# An antibody against a Desulfobotulus nucleotidyltransferase domain

A tyrosine on the nucleotidyltransferase domain-containing protein from Desulfobotulus offers a binder both a broad ring to lean on and a hydroxyl to hydrogen-bond with. This antibody Fv started out using both. All structures and binding effects here were computed, and none was tested experimentally.

Target: MEGDRAFGLPDGVLAKIIEAVFACEGVRELLLFGSRAKGNFRTGSDIDLALVGEGLTLKDLNRIRVRLDDLCLPYTIDLVDYGNIQDLRVKAHIDRKGIVLASRNEKKAVPFCQ

Starting antibody: VH: EVKLLESGGGLVKPGGSLKLSCTASGISVNTLLMSWVRQIPEKRLEWVASIESVGNTFYPDSVAGRFTISRDNVRNILYLQMSSLRSEDTALYYCARTNSFNYWGQGTLVTVSS VL: DIVMTQAAFSNPVTLGTSASISCRSTKSVLDGEGNTVLYWYLQKPGQSPQLLIYQLSFRASGVPNRFSSSGSGTDFTLRISRVEAEDVGVYYCAQNLDDTYTFGGGTKLEIK

Predicted starting complex, target first:
Amino acid sequence: MEGDRAFGLPDGVLAKIIEAVFACEGVRELLLFGSRAKGNFRTGSDIDLALVGEGLTLKDLNRIRVRLDDLCLPYTIDLVDYGNIQDLRVKAHIDRKGIVLASRNEKKAVPFCQ
Amino acid sequence: EVKLLESGGGLVKPGGSLKLSCTASGISVNTLLMSWVRQIPEKRLEWVASIESVGNTFYPDSVAGRFTISRDNVRNILYLQMSSLRSEDTALYYCARTNSFNYWGQGTLVTVSS
Amino acid sequence: DIVMTQAAFSNPVTLGTSASISCRSTKSVLDGEGNTVLYWYLQKPGQSPQLLIYQLSFRASGVPNRFSSSGSGTDFTLRISRVEAEDVGVYYCAQNLDDTYTFGGGTKLEIK
Repeated sequence: MEGDRAFGLPDGVLAKIIEAVFACEGVRELLLFGSRAKGNFRTGSDIDLALVGEGLTLKDLNRIRVRLDDLCLPYTIDLVDYGNIQDLRVKAHIDRKGIVLASRNEKKAVPFCQ
Repeated sequence: EVKLLESGGGLVKPGGSLKLSCTASGISVNTLLMSWVRQIPEKRLEWVASIESVGNTFYPDSVAGRFTISRDNVRNILYLQMSSLRSEDTALYYCARTNSFNYWGQGTLVTVSS
Repeated sequence: DIVMTQAAFSNPVTLGTSASISCRSTKSVLDGEGNTVLYWYLQKPGQSPQLLIYQLSFRASGVPNRFSSSGSGTDFTLRISRVEAEDVGVYYCAQNLDDTYTFGGGTKLEIK
């Protein structure tokens, strides 16, 4: 398909991840960063994901992690809340090079996952 | 929904100063990259300032030393302080989240004229 | 500074056909990690700019797949298949190497 990159992942893997993440209404954007975003990944590289949204809580992150784990994918998925990133070099990398995998339509705001 | 609203534009004499504001809702000005981009009517776009989440700021040579980007994270406002204004600074000034995002205000007009 | 050059006008295009818009940079916009930091924007009449393509090949959210971008080194092309009336406007390329941005002068897409 023209213009769509898979970041070294099999067909449908990204779609499953996006669906699991956006089940949480508080997520506005899902960003890819790290080696897969840079293009220097290996087959076994982690999938580094950052959530951007208002009012994301630890409960929200944990529910998303459970949904991702339930996908039974053969990948390590590192999920972070952008607002809680402590490493300033990681934040700067995401600011400059983060790839938006998906964004939510702005129809309504729900502060918690259901 | 994400909204960016610029204000503070107006008529100013050469050598004068002006401070632009961008009030954000739906996103935080202290997350990810925020930018000011200007456009001379019916002409090209020109980037004039960016600020990273970690506080680093960037400017082109055309405005370096005259313009300062800053933010108030509590009020969620992005600022552009302009000084030593010249006629070539006359433009519509947009507040934006750039790079991989598509969040733009409608712009505020600055006119520098005797 | 990296200068981005575009022709001011495209050849007029018939609705439903393809259009191509070219952009050239004065030096490579490939960063040290192998990413091409090239962007395409559309500004429709009376509107703010909108992002179409970032990092050469990623479509921004909500941008239809009839927009695509290609290129290497210093030569870049935006391709619009099945041009629609809503595609009218000015197309800008831009680069963001070394945390600085420069924009091309813009190319106006005209419909026959």

Numbering runs sequentially along each chain. The heavy chain initially covered that tyrosine, target Tyr82, and the helix carrying Asp95 and Arg96, while the light chain reached target Lys97, Lys38 and Phe7. A script made each candidate by changing the parent, the best design so far.

## Around the target's tyrosine

The first candidate changed heavy-chain Leu32 to Asp and light-chain Asp99 to Arg. The leucine had rested against target Tyr82, and the aspartate had paired with target Arg96. Predicted affinity fell far below the parent's, and no reliable pose emerged. Putting charge into a greasy contact and turning a salt bridge into repulsion could each explain that.

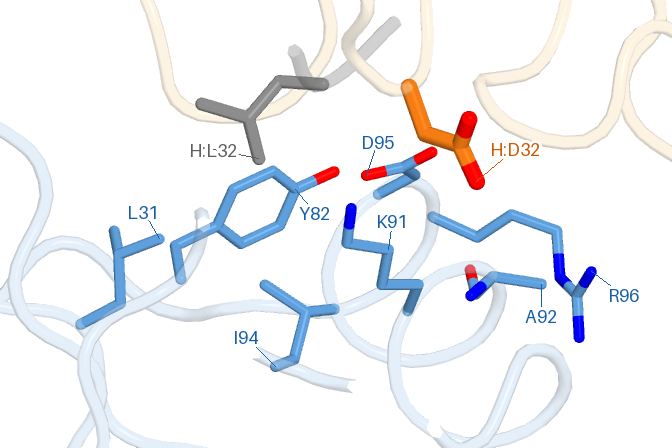
Heavy-chain Leu32 to Asp, laid onto the parent's pose near target Tyr82 and Asp95, with the old side chain gray, the new one orange and the target blue. In every panel, a dashed line is a polar contact in that particular model; only those that persist from model to model count as bonds in the text.

Next came heavy-chain Asn102 to His and light-chain Val29 to Leu, at positions with no consistent target contact. The pair greatly strengthened predicted binding and became the parent. The histidine settled against target Val100, while the leucine stayed off the target. The pose shifted, bringing heavy-chain Leu32 onto target Leu31, so better nonpolar packing may have contributed.

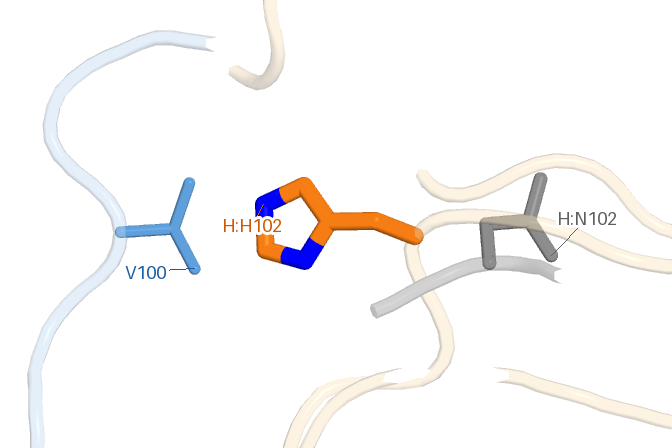
Heavy-chain Asn102 to His, beside target Val100.

Heavy-chain Leu32 to Gln, Leu33 to Met, Phe58 to Tyr and Thr98 to Ile arrived together. Leu32 had covered target Leu31, Val52 and Tyr82, the next two had grazed Asp95 and Arg96, and Thr98 had touched Val100. In silico, this was a major downgrade. With no dependable pose to inspect, a polar side chain on the hydrophobic patch was only a suspect.

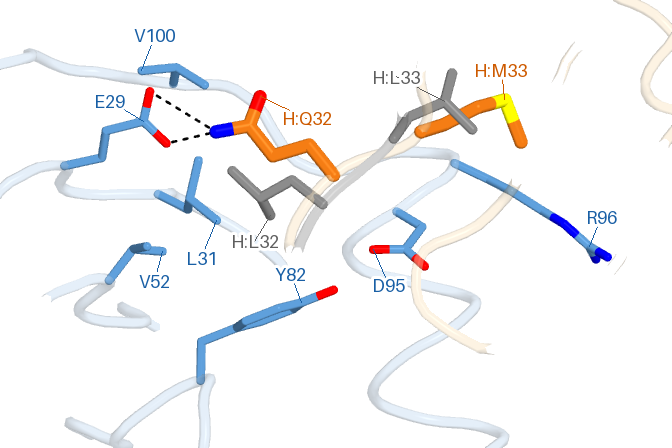
Heavy-chain Leu32 to Gln and Leu33 to Met, near target Leu31, Tyr82 and Asp95.

## The glycine loop and the charged helix

Another candidate combined heavy-chain Ser100 to Thr with light-chain Asp31 to Glu, Glu33 to Gly and Gly34 to Leu. The serine had no stable contact, Asp31 skimmed target Lys97, and positions 33 and 34 lay by target Lys38. Predicted affinity rose, and all four changes were carried forward.

In a shifted pose, light-chain Glu31 formed a salt bridge with target Lys97. Light-chain Leu34 lay against target Gly39 and Phe41, bonding backbone to backbone with Gly39. Gly33 and Thr100 contributed little or no contact. Longer reach and new hydrophobic cover probably helped, though no change was isolated.

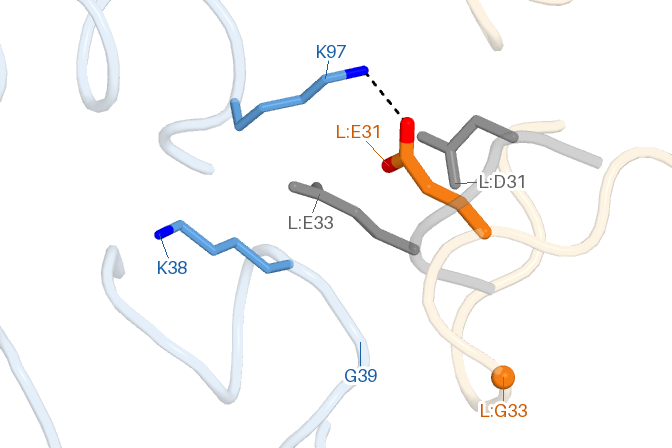
Light-chain Asp31 to Glu and Glu33 to Gly, with target Lys38, Gly39 and Lys97.

Heavy-chain Val54 to Leu and Thr98 to Ile altered residues touching target Leu88 and Lys91, and target Val100, respectively. The predicted effect was weaker binding. The leucine kept only Leu88, and the isoleucine lost Val100, suggesting that shape mattered more than added grease.

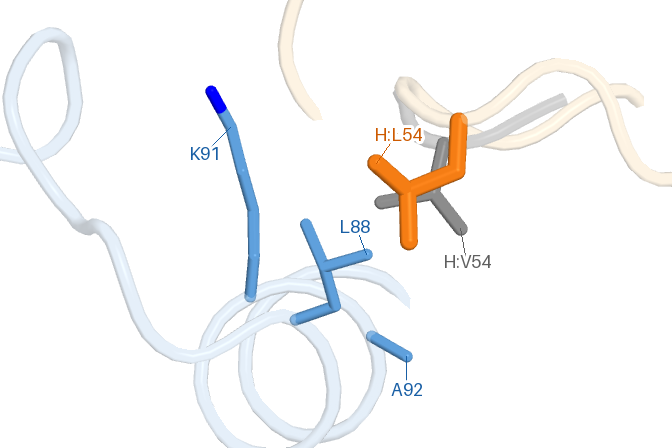
Heavy-chain Val54 to Leu, near target Leu88, Lys91 and Ala92.

Heavy-chain Asn99 to Leu came with heavy-chain Tyr103 to Ser. The asparagine had hydrogen-bonded to the backbone of target Asp95, Arg96 and Gly98, and the tyrosine to target Ser103. Computed affinity diminished. Leucine touched target Arg96 and Lys97, but its side chain cannot make hydrogen bonds, and the serine fell out of contact. Those lost polar links were a plausible cost.

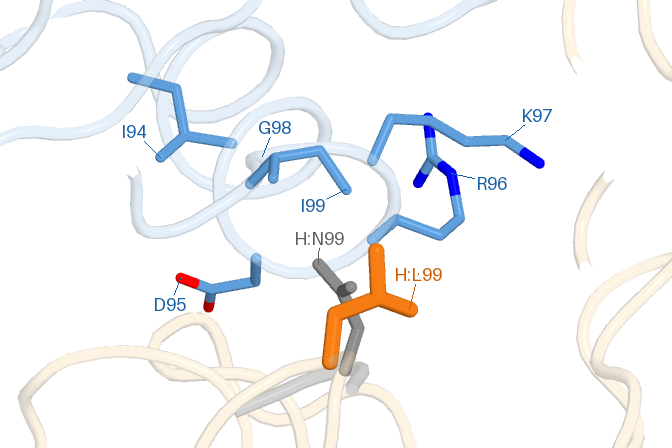
Heavy-chain Asn99 to Leu, against target Asp95 through Gly98.

Heavy-chain Thr31 to Phe, Leu32 to Phe and Leu33 to Tyr joined light-chain Asp99 to Glu. The heavy-chain trio had lain along target Tyr82, its hydrophobic neighbors and Asp95, while the aspartate bridged target Arg96 and Lys97. The set sharply weakened modeled binding. The rings kept or extended the local packing, but the glutamate made neither salt bridge. Retaining a charge apparently did not preserve its geometry.

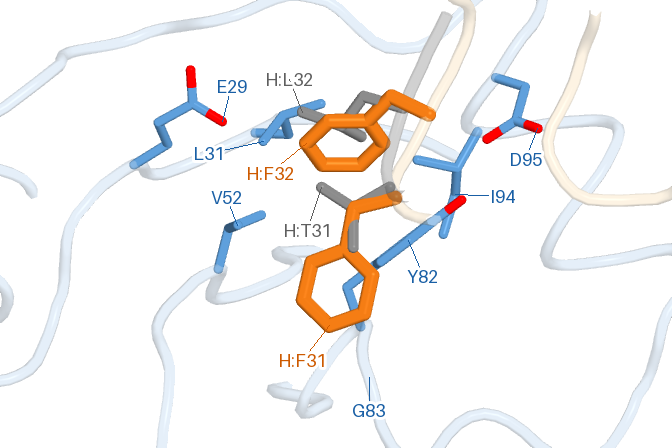
Heavy-chain Leu32 to Phe and Thr31 to Phe, around target Leu31, Val52 and Tyr82.

The next candidate carried heavy-chain Leu32 to Thr, Leu33 to Ile, Glu52 to Ile and Val54 to Phe. Besides the residues facing target Tyr82 and Asp95, this replaced a salt bridge to Arg96 and the contact with Leu88 and Lys91. The computed result was much poorer binding. The antibody moved to a different pose, around target Arg65, Val66 and Asp69, perhaps because so many anchors had changed at once.

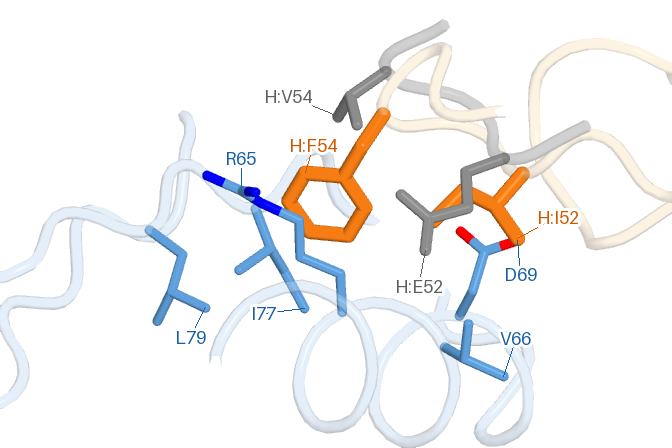
Heavy-chain Val54 to Phe and Glu52 to Ile near target Arg65, Val66 and Asp69, with the parent laid onto the new pose.

Consider light-chain Glu31 to Asp, Asn35 to Gln, Leu56 to Phe and Asp99 to Ile. Both acids had paired with target Lys97, and Asp99 also with Arg96. Asn35 had bonded to the backbone of target Arg36 and Ala37, while Leu56 had no regular partner. Predicted affinity dropped steeply. Asp31 kept its salt bridge and Phe56 stayed clear, but Ile99 and Gln35 lost their predecessors' polar bonds, the likelier cause.

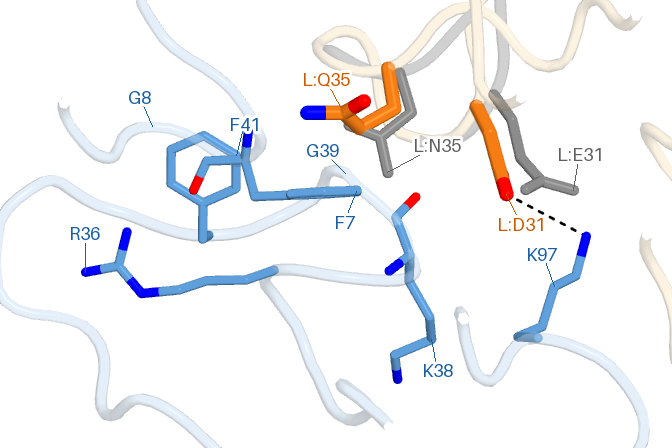
Light-chain Asn35 to Gln and Glu31 to Asp, near target Arg36, Gly39 and Lys97.

## The hydrophobic patch and the interface rim

Heavy-chain Leu32 to Gln returned, on target Leu31, Val52 and Tyr82, alongside light-chain Leu56 to Trp, which lay off the target. The expected effect was far weaker binding. Glutamine kept the backbone bond to Tyr82 but packed only against Leu31, and tryptophan found no partner. Poorer cover of the patch seems likely, although the bulky tryptophan could have acted indirectly.

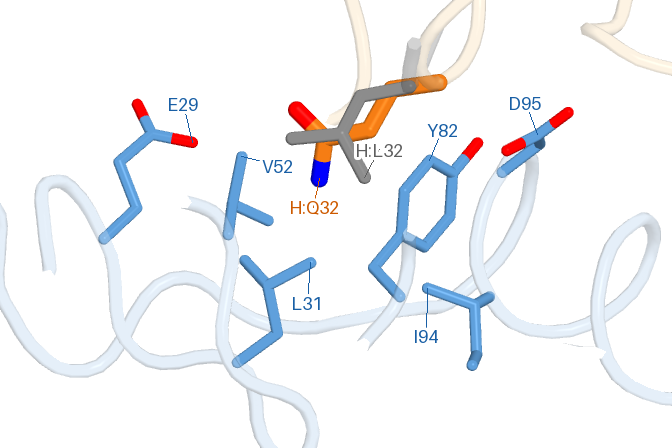
Heavy-chain Leu32 to Gln, facing target Leu31, Val52 and Tyr82.

Heavy-chain Thr98 to Glu accompanied light-chain Gly32 to Asn, Leu34 to Phe and Leu56 to Arg. The threonine had touched target Val100, Gly32 and Leu34 had bordered the target's Gly39 loop, and Leu56 had been free. Modeled affinity declined. Asn32 bonded to target Lys38's backbone and Arg56 paired with target Glu2. However, Phe34 lost the backbone bond to Gly39 and Glu98 approached the like-charged target Glu29, which may have outweighed those gains.

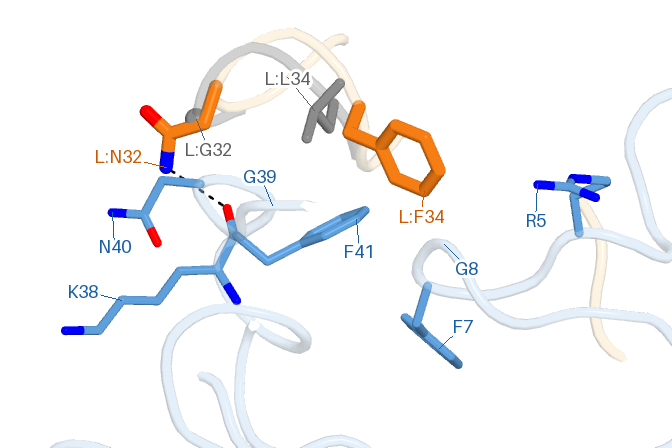
Light-chain Leu34 to Phe and Gly32 to Asn, by target Phe7, Lys38, Gly39 and Phe41.

Heavy-chain Arg97 to Gln and Asn99 to His were paired with light-chain Asn96 to Ser and Leu97 to Phe. The arginine had formed a salt bridge with target Glu29, Asn99 had gripped the helix backbone, and the light-chain pair had met target Lys97. Together they greatly weakened predicted binding. Histidine kept the backbone bonds to target Arg96 and Gly98 but not Asp95, and the other three lost contact. The damage was probably shared.

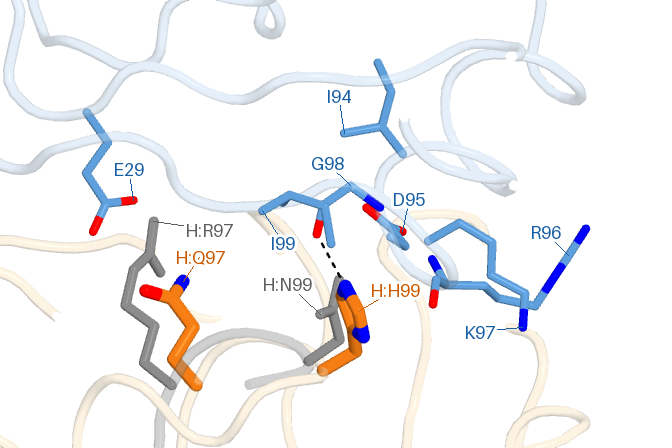
Heavy-chain Asn99 to His and Arg97 to Gln, with target Glu29 and Asp95 through Gly98.

Heavy-chain Gly26 to Lys and Val54 to Gly came with light-chain Asn35 to Gly and Thr36 to Ile. Gly26 had made a backbone bond to target Arg28, Val54 had touched Leu88 and Lys91, Asn35 had held the Arg36 and Ala37 backbone, and Thr36 had no lasting contact. Modeled binding looked much worse. The lysine put positive charge beside Arg28, and both new glycines gave up their predecessors' contacts, all plausible penalties.

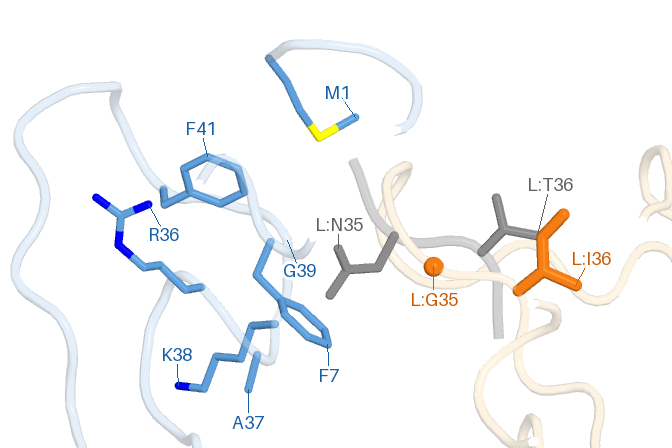
Light-chain Asn35 to Gly and Thr36 to Ile, near target Arg36, Ala37 and Gly39.

Light-chain Gly32 to Asp and Phe58 to Arg replaced a glycine brushing the target's Gly39 loop and a ring lying across target Arg5, Ala6 and Phe7. Predicted affinity was lowered substantially. Arginine retained only Phe7, aspartate made no contact, and light-chain Leu34 lost its backbone bond to Gly39. Glycine's flexibility may have helped that antibody loop fit.

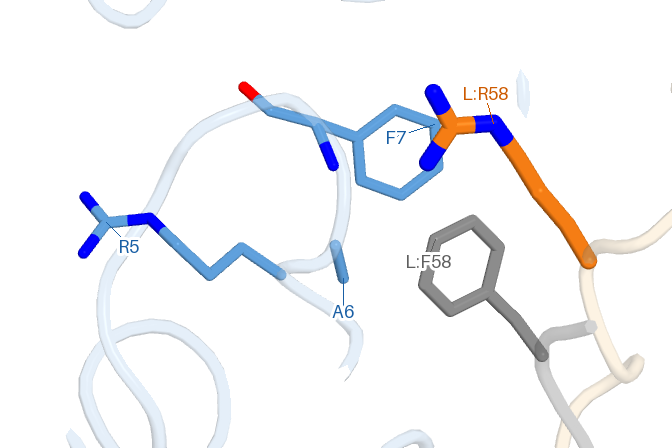
Light-chain Phe58 to Arg, beside target Arg5, Ala6 and Phe7.

## The target's strands and their neighbors

Heavy-chain Glu52 to Asp and Thr98 to Tyr changed a salt-bridge partner of target Arg96 and a neighbor of target Val100. The predicted effect was stronger binding, and this candidate became the parent. Aspartate kept the bridge, despite sitting near the like-charged target Asp95. Tyrosine packed against target Val100 and Glu29 and hydrogen-bonded to Glu29. A ring with a hydroxyl plausibly suited this mixed surface better than isoleucine or glutamate had, though the two changes shared the credit.

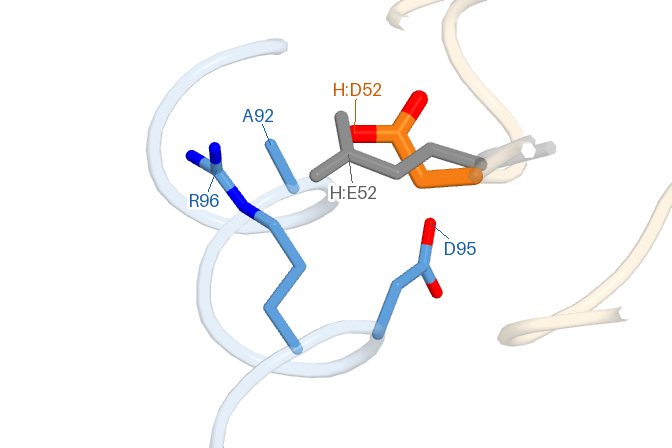
Heavy-chain Glu52 to Asp, near target Ala92, Asp95 and Arg96.

Heavy-chain Tyr98 to Thr and light-chain Leu34 to Gly restored two starting residues, replacing side chains on target Glu29 and Val100, and on Gly39 and Phe41. Computed affinity fell a long way. Threonine kept only Val100 and glycine made no contact, suggesting that at least one of the larger residues mattered.

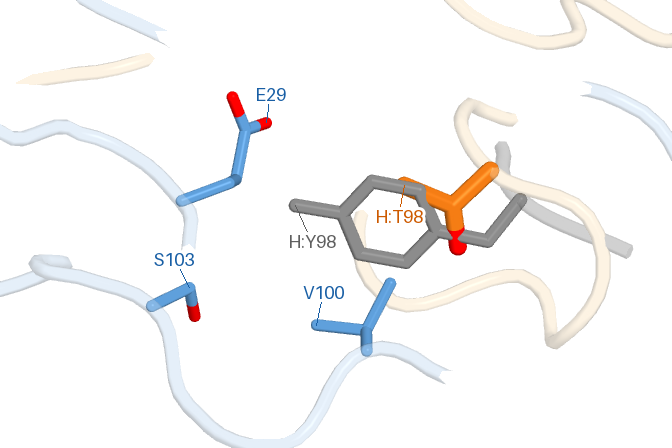
Heavy-chain Tyr98 to Thr, with target Glu29, Val100 and Ser103.

Light-chain Gly32 to Ala, Asn35 to Thr, Arg59 to Asn and Asn96 to Glu came as a set. The first two had met the target's Arg36 to Asn40 stretch, Arg59 had paired with target Glu2, and Asn96 had skimmed target Arg96 and Lys97. The set markedly weakened predicted binding. Glu96 gained a salt bridge to Lys97, and Thr35 bonded to the Lys38 and Gly39 backbone instead. Ala32 and Asn59 made no contact, so the new bonds apparently failed to repay the losses.

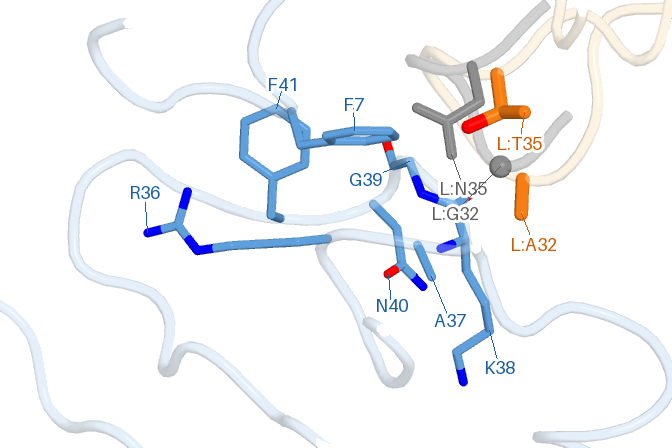
Light-chain Asn35 to Thr and Gly32 to Ala, along target Arg36 through Phe41.

Heavy-chain Leu32 to Gln was also combined with heavy-chain Ser53 to Tyr. The leucine had covered target Leu31 and Tyr82, and the serine had hydrogen-bonded to Tyr82 and Asp95. The modeled outcome was a severe downgrade, without a trustworthy pose. A large ring may have crowded the serine's spot, but every candidate carrying Gln32 had fared badly.

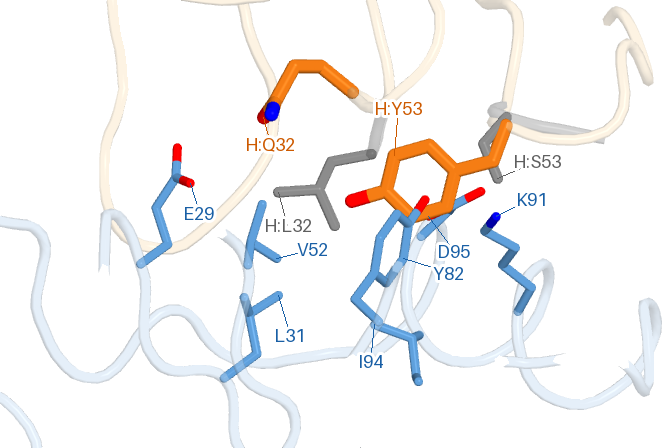
Heavy-chain Ser53 to Tyr and Leu32 to Gln, laid onto the parent's pose near target Tyr82 and Asp95.

## What the target wants

The best design was the candidate that introduced heavy-chain Asp52 and Tyr98. It also inherited heavy-chain Thr100 and His102 and light-chain Leu29, Glu31, Gly33 and Leu34. Its interface was modeled with confidence, and its predicted binding was far better than the starting antibody's.

Best design: VH: EVKLLESGGGLVKPGGSLKLSCTASGISVNTLLMSWVRQIPEKRLEWVASIDSVGNTFYPDSVAGRFTISRDNVRNILYLQMSSLRSEDTALYYCARYNTFHYWGQGTLVTVSS VL: DIVMTQAAFSNPVTLGTSASISCRSTKSLLEGGLNTVLYWYLQKPGQSPQLLIYQLSFRASGVPNRFSSSGSGTDFTLRISRVEAEDVGVYYCAQNLDDTYTFGGGTKLEIK

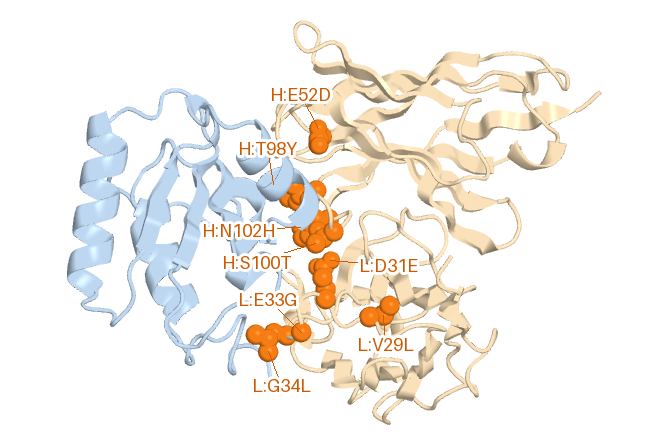
The final complex, with the target pale blue, the antibody pale orange and side chains that differ from the start shown as orange spheres.

Changes always came in groups, so single-position preferences remain inferences. On the heavy chain, the predictions favor Leu32 on the target's Leu31 and Tyr82 patch, a small polar Ser53 by Tyr82 and Asp95, and a compact Val54 on Leu88. They favor an acid at 52 facing target Arg96, Asn99 for the helix backbone, and Arg97 and Tyr98 at target Glu29.

On the light chain, they favor Glu31 and Asp99 against target Lys97, with Asp99 also reaching Arg96. Flexible Gly32, hydrophobic Leu34 and hydrogen-bonding Asn35 suit the target's Gly39 loop and the helix before it, while Phe58 and Arg59 meet its N-terminus.

The predictions argue against polar residues on the hydrophobic patch, acid beside target Glu29, and positive charge beside target Arg28 or Arg96. They also discourage trading established backbone hydrogen bonds for extra bulk.